# Shaping a nanobody interface against a CPCC domain protein

The starting design is a 112-residue nanobody that lies across helices and loops of its target, a cysteine-rich CPCC domain-containing protein.

Target sequence: MKYTCIICGYKTLDGRYDWDICPICFWEDDVLYDGQDSDSPANGGLNISQAQANFMIFGACCLKDRGSVRAPTSQDEKDPDWQPLAEALRLLEEET

Starting design: EVQLVESGGGLVQAGGSLRLSCVASGITYDLFNMAWYRQPPGNERDWVATIVGSRTFYADSVKGRFTVSRDNAKNTLYLQMNSLEPEDTATYYCWDSLERIWGQGTLVTVSS

Predicted complex (target, then binder):
Amino acid sequence: MKYTCIICGYKTLDGRYDWDICPICFWEDDVLYDGQDSDSPANGGLNISQAQANFMIFGACCLKDRGSVRAPTSQDEKDPDWQPLAEALRLLEEET
Amino acid sequence: EVQLVESGGGLVQAGGSLRLSCVASGITYDLFNMAWYRQPPGNERDWVATIVGSRTFYADSVKGRFTVSRDNAKNTLYLQMNSLEPEDTATYYCWDSLERIWGQGTLVTVSS
Repeated sequence: MKYTCIICGYKTLDGRYDWDICPICFWEDDVLYDGQDSDSPANGGLNISQAQANFMIFGACCLKDRGSVRAPTSQDEKDPDWQPLAEALRLLEEET
Repeated sequence: EVQLVESGGGLVQAGGSLRLSCVASGITYDLFNMAWYRQPPGNERDWVATIVGSRTFYADSVKGRFTVSRDNAKNTLYLQMNSLEPEDTATYYCWDSLERIWGQGTLVTVSS
């Protein structure tokens, strides 16, 4: 059974809140996610919302990790119930 | 259902230029956040460029040579590639981050 990565929305993790690293976006899963934005000590203090926006822009939770990620493929399972935080979407819309 | 179709790939000599297109269909919204990725032979798909609203973002390896743009009237994303190098050889894919879907890809081969 695979659990959803809260950053990229793909079912890639063997567990939740156990510091497992998502192979798609390279998020280290150290946050007990309850639908609210928070920062992540394991990811350098990065907020969930900013990591989600980063993934939507350049395919990784953090720019320094682009060399460690892989792009999702049609064989990766999307979570149909996952959606980014409203704050992440607002960050994408900031300049428009 | 959203579908993405890339075109414009081909064989080009180093130093040359190509323009790739990605036409989106089945869309009920503007192409707000769209990206180009590329997959070199034998390698993973890697990020190239993204357009979000009026903002553009580029991988370091393509900055100054590639330009992403969008024509919302035509539901089309473009990638202008100048000063092409053999290392740019790859299948190029467009990516819709909202629908999390890929196009079928268009092959670019840069010969030295």

Numbering runs sequentially along each chain and follows no antibody scheme. The binder's CDR1 and CDR2 meet a helical surface around target I57, L92 and E95, while CDR3 touches target M56 and reaches loop residues including Y10, K78 and W82. The framework takes part too: W47 rests on target F58 and R66, and Y37, R45 and W102 gather around target A71.

Nothing here is measured in a laboratory: structures and outcomes alike are computed predictions. Each trial makes a pair of swaps in the best design so far, called the incumbent.

## CDR2 and the flanking loops

Trial 1. Carrying S54G/R55H, the binder is predicted to bind far less well than the incumbent. Binder R55 hydrogen-bonds to the backbone of target L91 and L92 and lies against E95, whereas S54 has no stable contact. The variant cannot be placed reliably on the target. Histidine may lack the reach and charge this site suits, and glycine may loosen the loop.

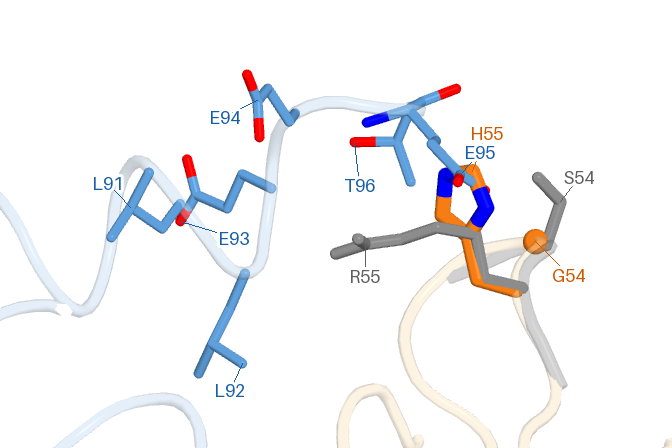
R55H and S54G are laid onto the incumbent's pose, with old side chains gray, new ones orange and target residues L91 through T96 blue. Dashes in these pictures mark polar contacts in a single prediction; only those that persist from model to model count as bonds in the text.

Trial 2. The F32I/T50G variant forms a complex predicted to be less tight than the incumbent's. Binder F32 covers target L92 and E93, and T50 both touches target I57 and hydrogen-bonds to its backbone. No dependable pose emerges after the swaps. Glycine removes both the hydroxyl and the methyl of threonine, a plausible cost, although the two swaps cannot be separated.

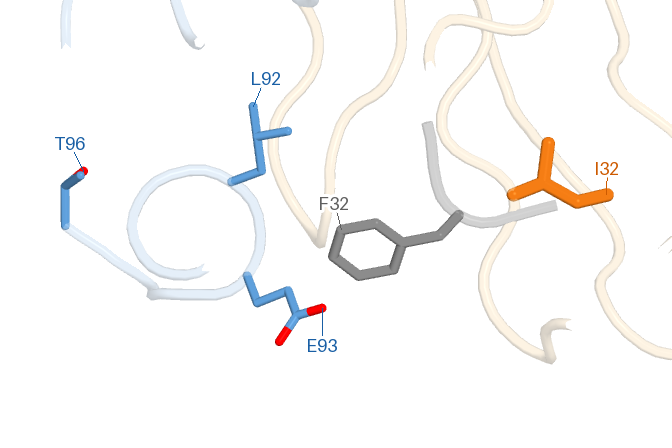
F32I is shown beside target L92, E93 and T96.

Trial 3. For this binder, T50W/W95I is predicted to hinder binding severely. In the incumbent, T50 sits against target I57 and W95 against target P72; the variant's placement is uncertain. Tryptophan may be too bulky for the threonine's site, while isoleucine gives up the flat aromatic face that suits a proline ring.

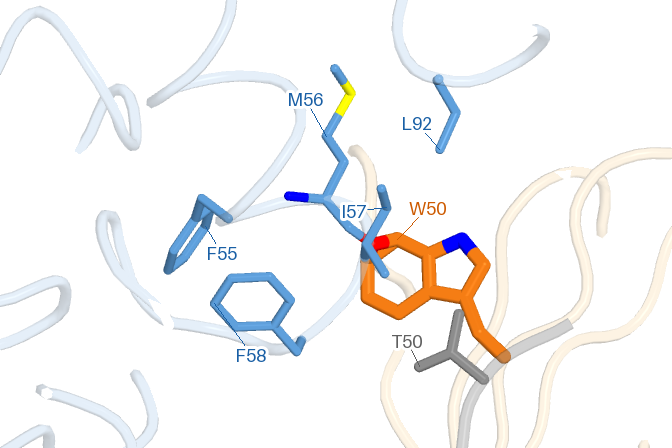
T50W appears among target F55, M56, I57, F58 and L92.

Trial 4. For R55V/F57V, the computed result is a large loss of binding relative to the incumbent. Binder R55 reaches the target helix at L92 and E95, and binder F57 lies on target I57. The new contacts cannot be read with confidence, but valine is probably too short for either role, and its side chain offers no hydrogen bond.

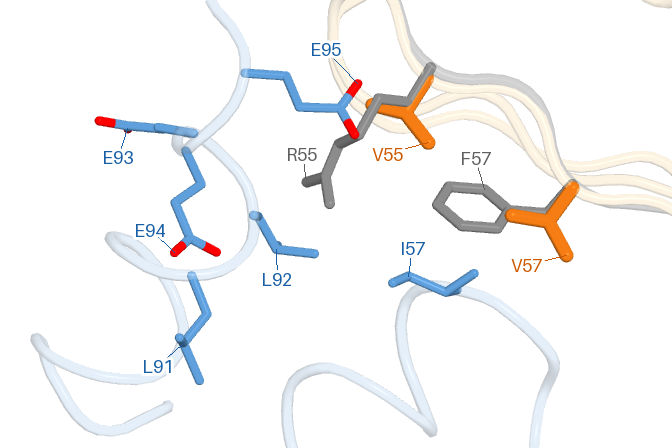
R55V and F57V are overlaid on the incumbent's pose near target I57, L91, L92 and E95.

Trial 5. The verdict on E99Q/R100K is much poorer predicted binding. Binder R100 lies against target Y10, K78 and W82 and hydrogen-bonds to the backbone of G9, while the main chain of binder E99 and R100 bonds to target K78. The variant has no reliable pose. Lysine keeps the charge but loses arginine's flat, hydrogen-bonding guanidinium group, so this swap may be less conservative than it looks.

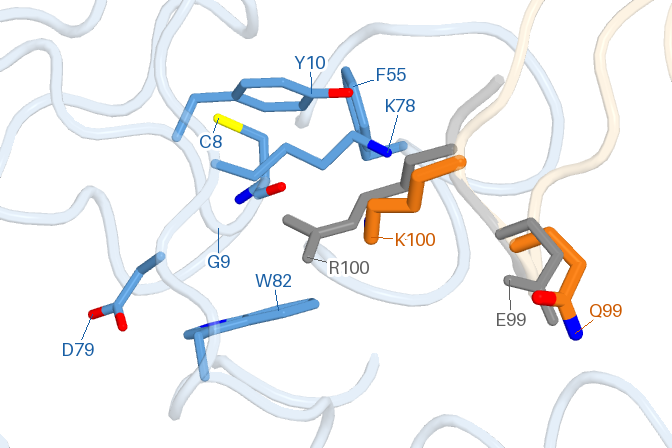
R100K and E99Q are overlaid on the incumbent's pose near target G9, Y10, K78 and W82.

Trial 6. With T50G/A59S, modelled binding is greatly impaired. Glycine again removes the side chain that engages target I57, and the pose becomes uncertain. Binder A59 has no consistent target contact, so the contacts do not explain why this pair fares worse than F32I/T50G. The starting design remains the incumbent.

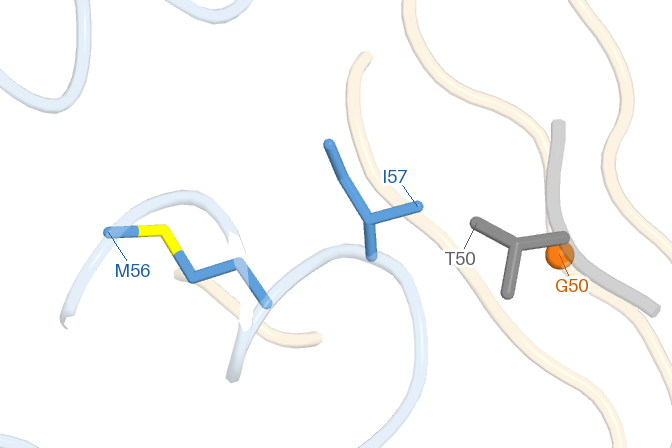
T50G is shown next to target M56 and I57.

Trial 7. The R55K/F57Y variant is predicted to bind more tightly than the incumbent. K55 gives up arginine's hydrogen bonds to the target backbone but forms a salt bridge with target E95. Binder Y57 keeps a ring on target I57 and adds a hydrogen bond to E95. An amine and a hydroxyl both suit a carboxylate, so either swap may contribute. Both are carried forward.

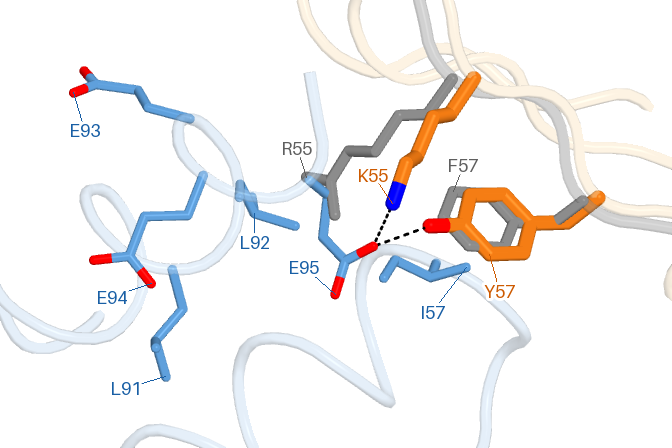
R55K and F57Y are shown with target I57, L91, L92 and E95.

Trial 8. Y57H/S97G is predicted to hinder binding severely. In the new incumbent, binder Y57 spans target I57 and E95, and S97 touches target M56. The variant finds no convincing placement. Histidine is a smaller, more polar partner for isoleucine, and glycine may leave CDR3 too flexible.

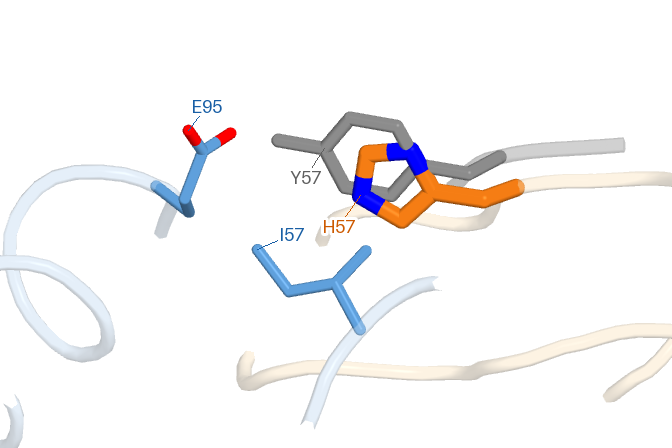
Y57H is drawn with target I57 and E95.

Trial 9. For T50I/E99M, computed binding falls far below the incumbent's, and the pose is unresolved. Isoleucine retains threonine's branching but lacks the hydroxyl for a hydrogen bond to the backbone of target I57. Binder E99 bonds to target K78 through its main chain, which methionine also has. Suspicion therefore leans toward T50I, though neither swap is tested alone.

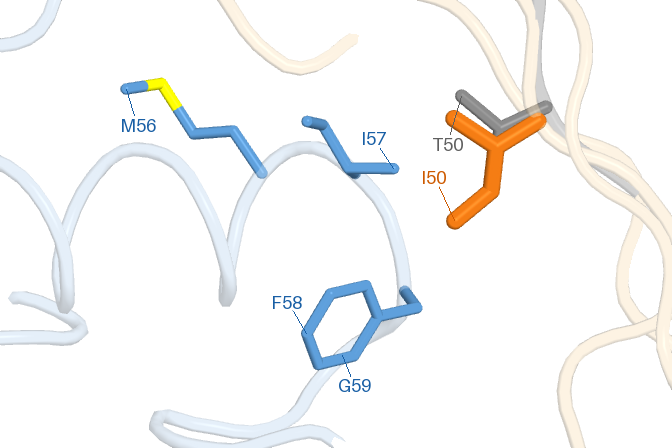
T50I is overlaid on the incumbent's pose beside target M56 through G59.

Trial 10. The verdict on V52I/I101Y is much poorer predicted binding. Binder V52 nestles against target L92 and T96, while I101 only grazes target K78. Both replacements are larger and might fit awkwardly, but without a trustworthy pose the contacts do not account for so large a loss.

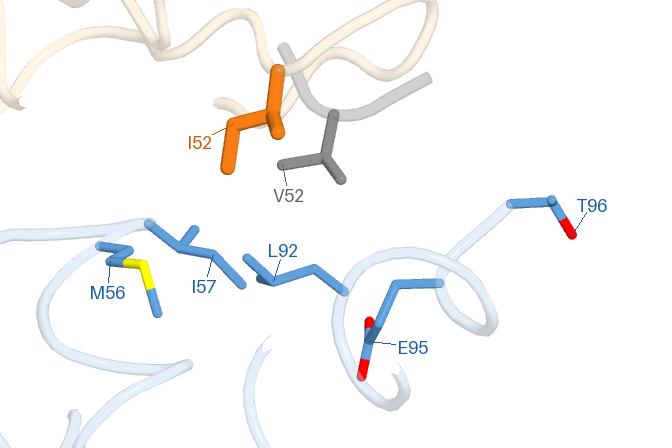
V52I appears among target M56, I57, L92, E95 and T96.

## The CDR1 edge and the CDR3 contacts

Trial 11. Carrying F32V/S97T, the binder is about unchanged in predicted binding. V32 loses phenylalanine's contact with target L92 and E93, while T97 touches target M56 as serine does. The hydrogen bond from binder Y57 to target E95 also disappears. This suggests that neither that bond nor the F32 ring is essential. The swaps are not kept.

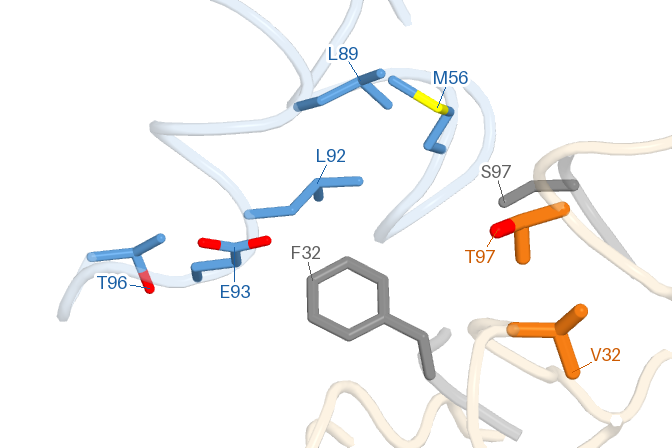
S97T and F32V are shown with target M56, L89, L92 and E93.

Trial 12. The R100L/I101K complex is predicted to be less tight than the incumbent's. Here R100 hydrogen-bonds to the backbone of target G9 and D79, besides resting on Y10, K78 and W82. A leucine side chain cannot make such bonds, and lysine in place of I101 may be repelled by nearby target K78. Both explanations are tentative because the variant's pose is uncertain.

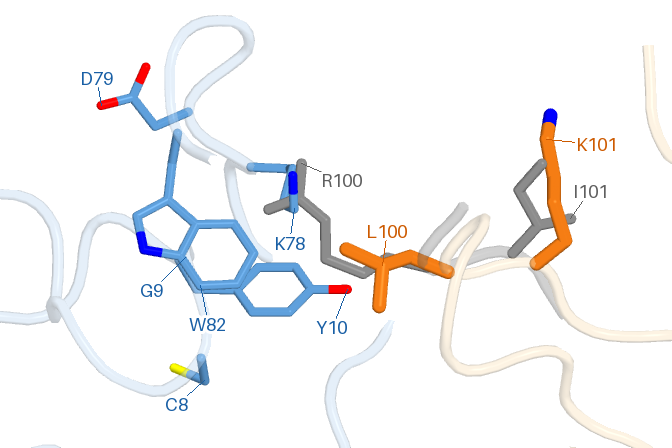
R100L and I101K are drawn near target G9, Y10, K78, D79 and W82.

Trial 13. For this binder, F32V/G53H is predicted to be roughly neutral for binding. V32 again loses touch with target L92 and E93. H53 settles against target E93 and T96, where glycine only brushes T96, and binder E99 loses its backbone bond to target K78. Gains and losses may cancel, and the incumbent stays.

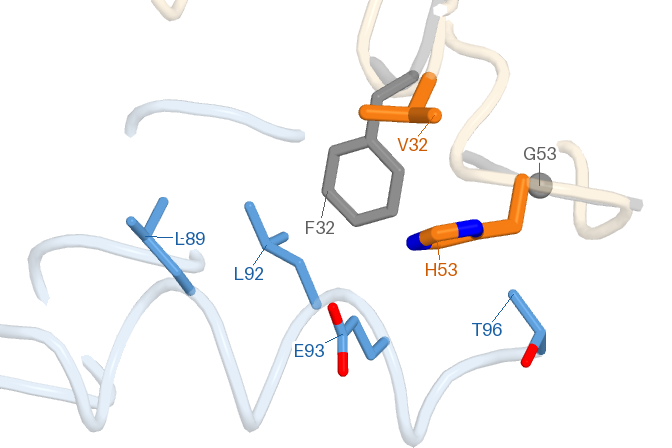
G53H and F32V are shown with target L89, L92, E93 and T96.

Trial 14. For Y57R/R100L, the computed result is a large loss of binding, with no dependable pose. The swaps remove both the aromatic ring on target I57 and the arginine bonded to target G9 and D79. The drop exceeds that of R100L/I101K, perhaps because separate parts of the interface are disturbed together.

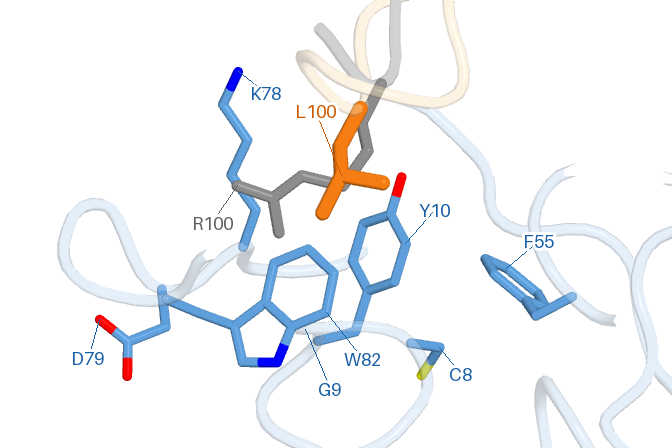
R100L appears near target G9, Y10, K78, D79 and W82.

## Around target M56 and L92, and the neighbouring loops

Trial 15. The verdict on N33R/Y57P is far poorer predicted binding. Binder N33 skims target M56 and L92, and binder Y57 engages target I57 and E95. The variant cannot be positioned with confidence. Arginine may put too much bulk and charge beside hydrophobic residues, while proline removes the aromatic ring and may distort the backbone.

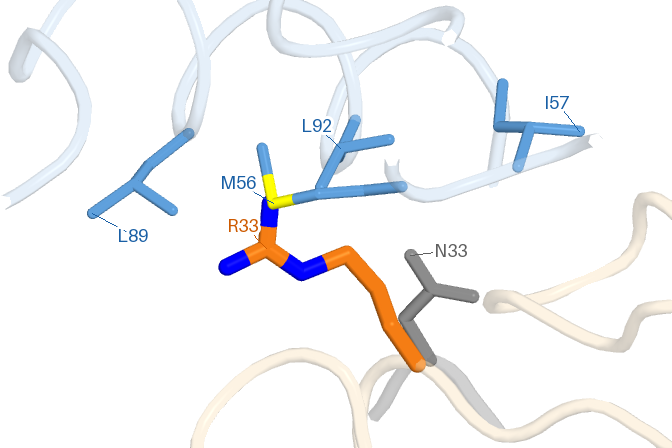
N33R is overlaid on the incumbent's pose near target M56, I57, L89 and L92.

Trial 16. Carrying Y29R/N33V, the binder is greatly improved in predicted binding. V33 sits against target M56 and L92, which asparagine hardly reaches. Binder S97 gains a hydrogen bond to the backbone of target M56, and R100 trades its bond to the backbone of target D79 for one to C8.

A small nonpolar side chain meeting a nonpolar patch is the likeliest explanation, since neither Y29 nor R29 holds a target contact. An indirect effect of Y29R remains possible, and both swaps enter the incumbent.

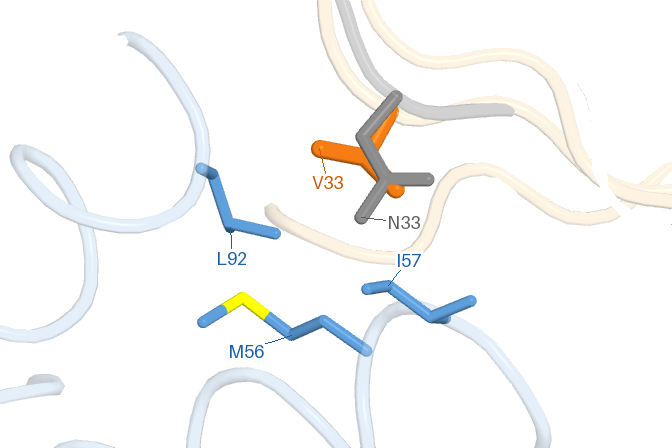
N33V is shown beside target M56, I57 and L92.

Trial 17. The W95F/R100P variant is predicted to bind less tightly than the incumbent. The smaller F95 scarcely reaches target P72. P100 still touches target K78 but loses Y10, W82 and all of arginine's hydrogen bonds, as expected of a residue with no donor. Although binder L98 gains contact with target M56, V33 leaves it and F32 leaves target L92 and E93, suggesting that the disturbance spreads to CDR1.

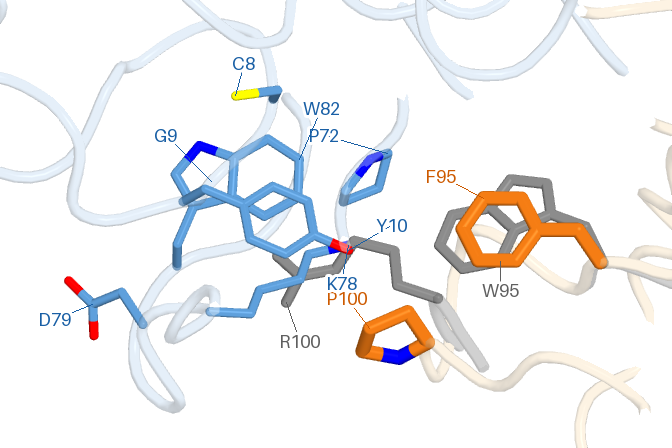
R100P and W95F are drawn with target C8, G9, Y10, P72, K78 and W82.

Trial 18. For this binder, F32L/V52L is predicted to help binding. Where V52 touches only target L92, L52 also reaches I57, E95 and T96. L32 has no stable contact, but binder L31 takes over at target L92 and E93. Binder L98 replaces V33 against target M56, and R100 loses its bond to target G9. Leucine branches farther from the backbone than valine or isoleucine and may fill the space at 52 better, though the CDR1 shift could also contribute. Both swaps are kept.

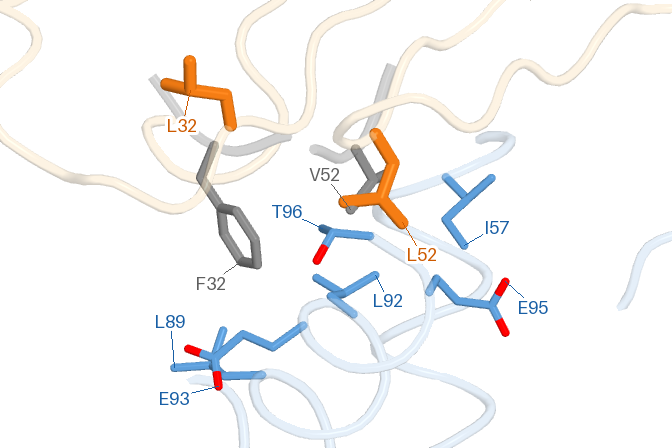
V52L and F32L are shown with target I57, L92, E93, E95 and T96.

## The whole interface

The best design carries Y29R/F32L/N33V/V52L/R55K/F57Y. Its interface is modelled with confidence, and it is predicted to bind far better than the start.

Final design: EVQLVESGGGLVQAGGSLRLSCVASGITRDLLVMAWYRQPPGNERDWVATILGSKTYYADSVKGRFTVSRDNAKNTLYLQMNSLEPEDTATYYCWDSLERIWGQGTLVTVSS

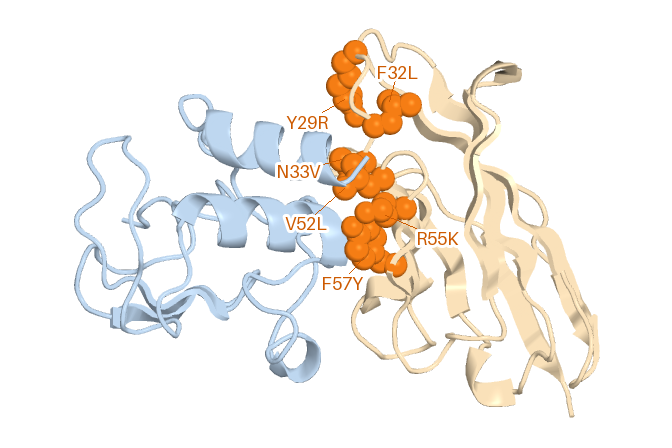
The whole final complex shows the target in pale blue, the binder in pale orange and side chains that differ from the start as orange spheres.

On the helical surface around target M56, I57 and L92, the predictions favor moderately sized nonpolar side chains: leucine at binder positions 31, 52 and 98, and valine at 33, although V33's direct contacts fade in the final model. They also favor threonine at 50, phenylalanine or tyrosine at 57, serine or threonine at 97, and a long, positive side chain at 55, where lysine pairs with target E95.

On the target's loops, they favor arginine at binder position 100, which combines packing with hydrogen bonds to exposed backbone, and tryptophan at 95 against target P72. Framework Y37, R45, W47 and W102 keep their starting contacts but are never varied. Position 32 can do without its ring.

Since all swaps come in pairs, these preferences are inferences. Within that limit, the predictions argue against replacing binder T50 or R100, shrinking W95, putting a short side chain at 55, or giving up the phenyl ring at 57.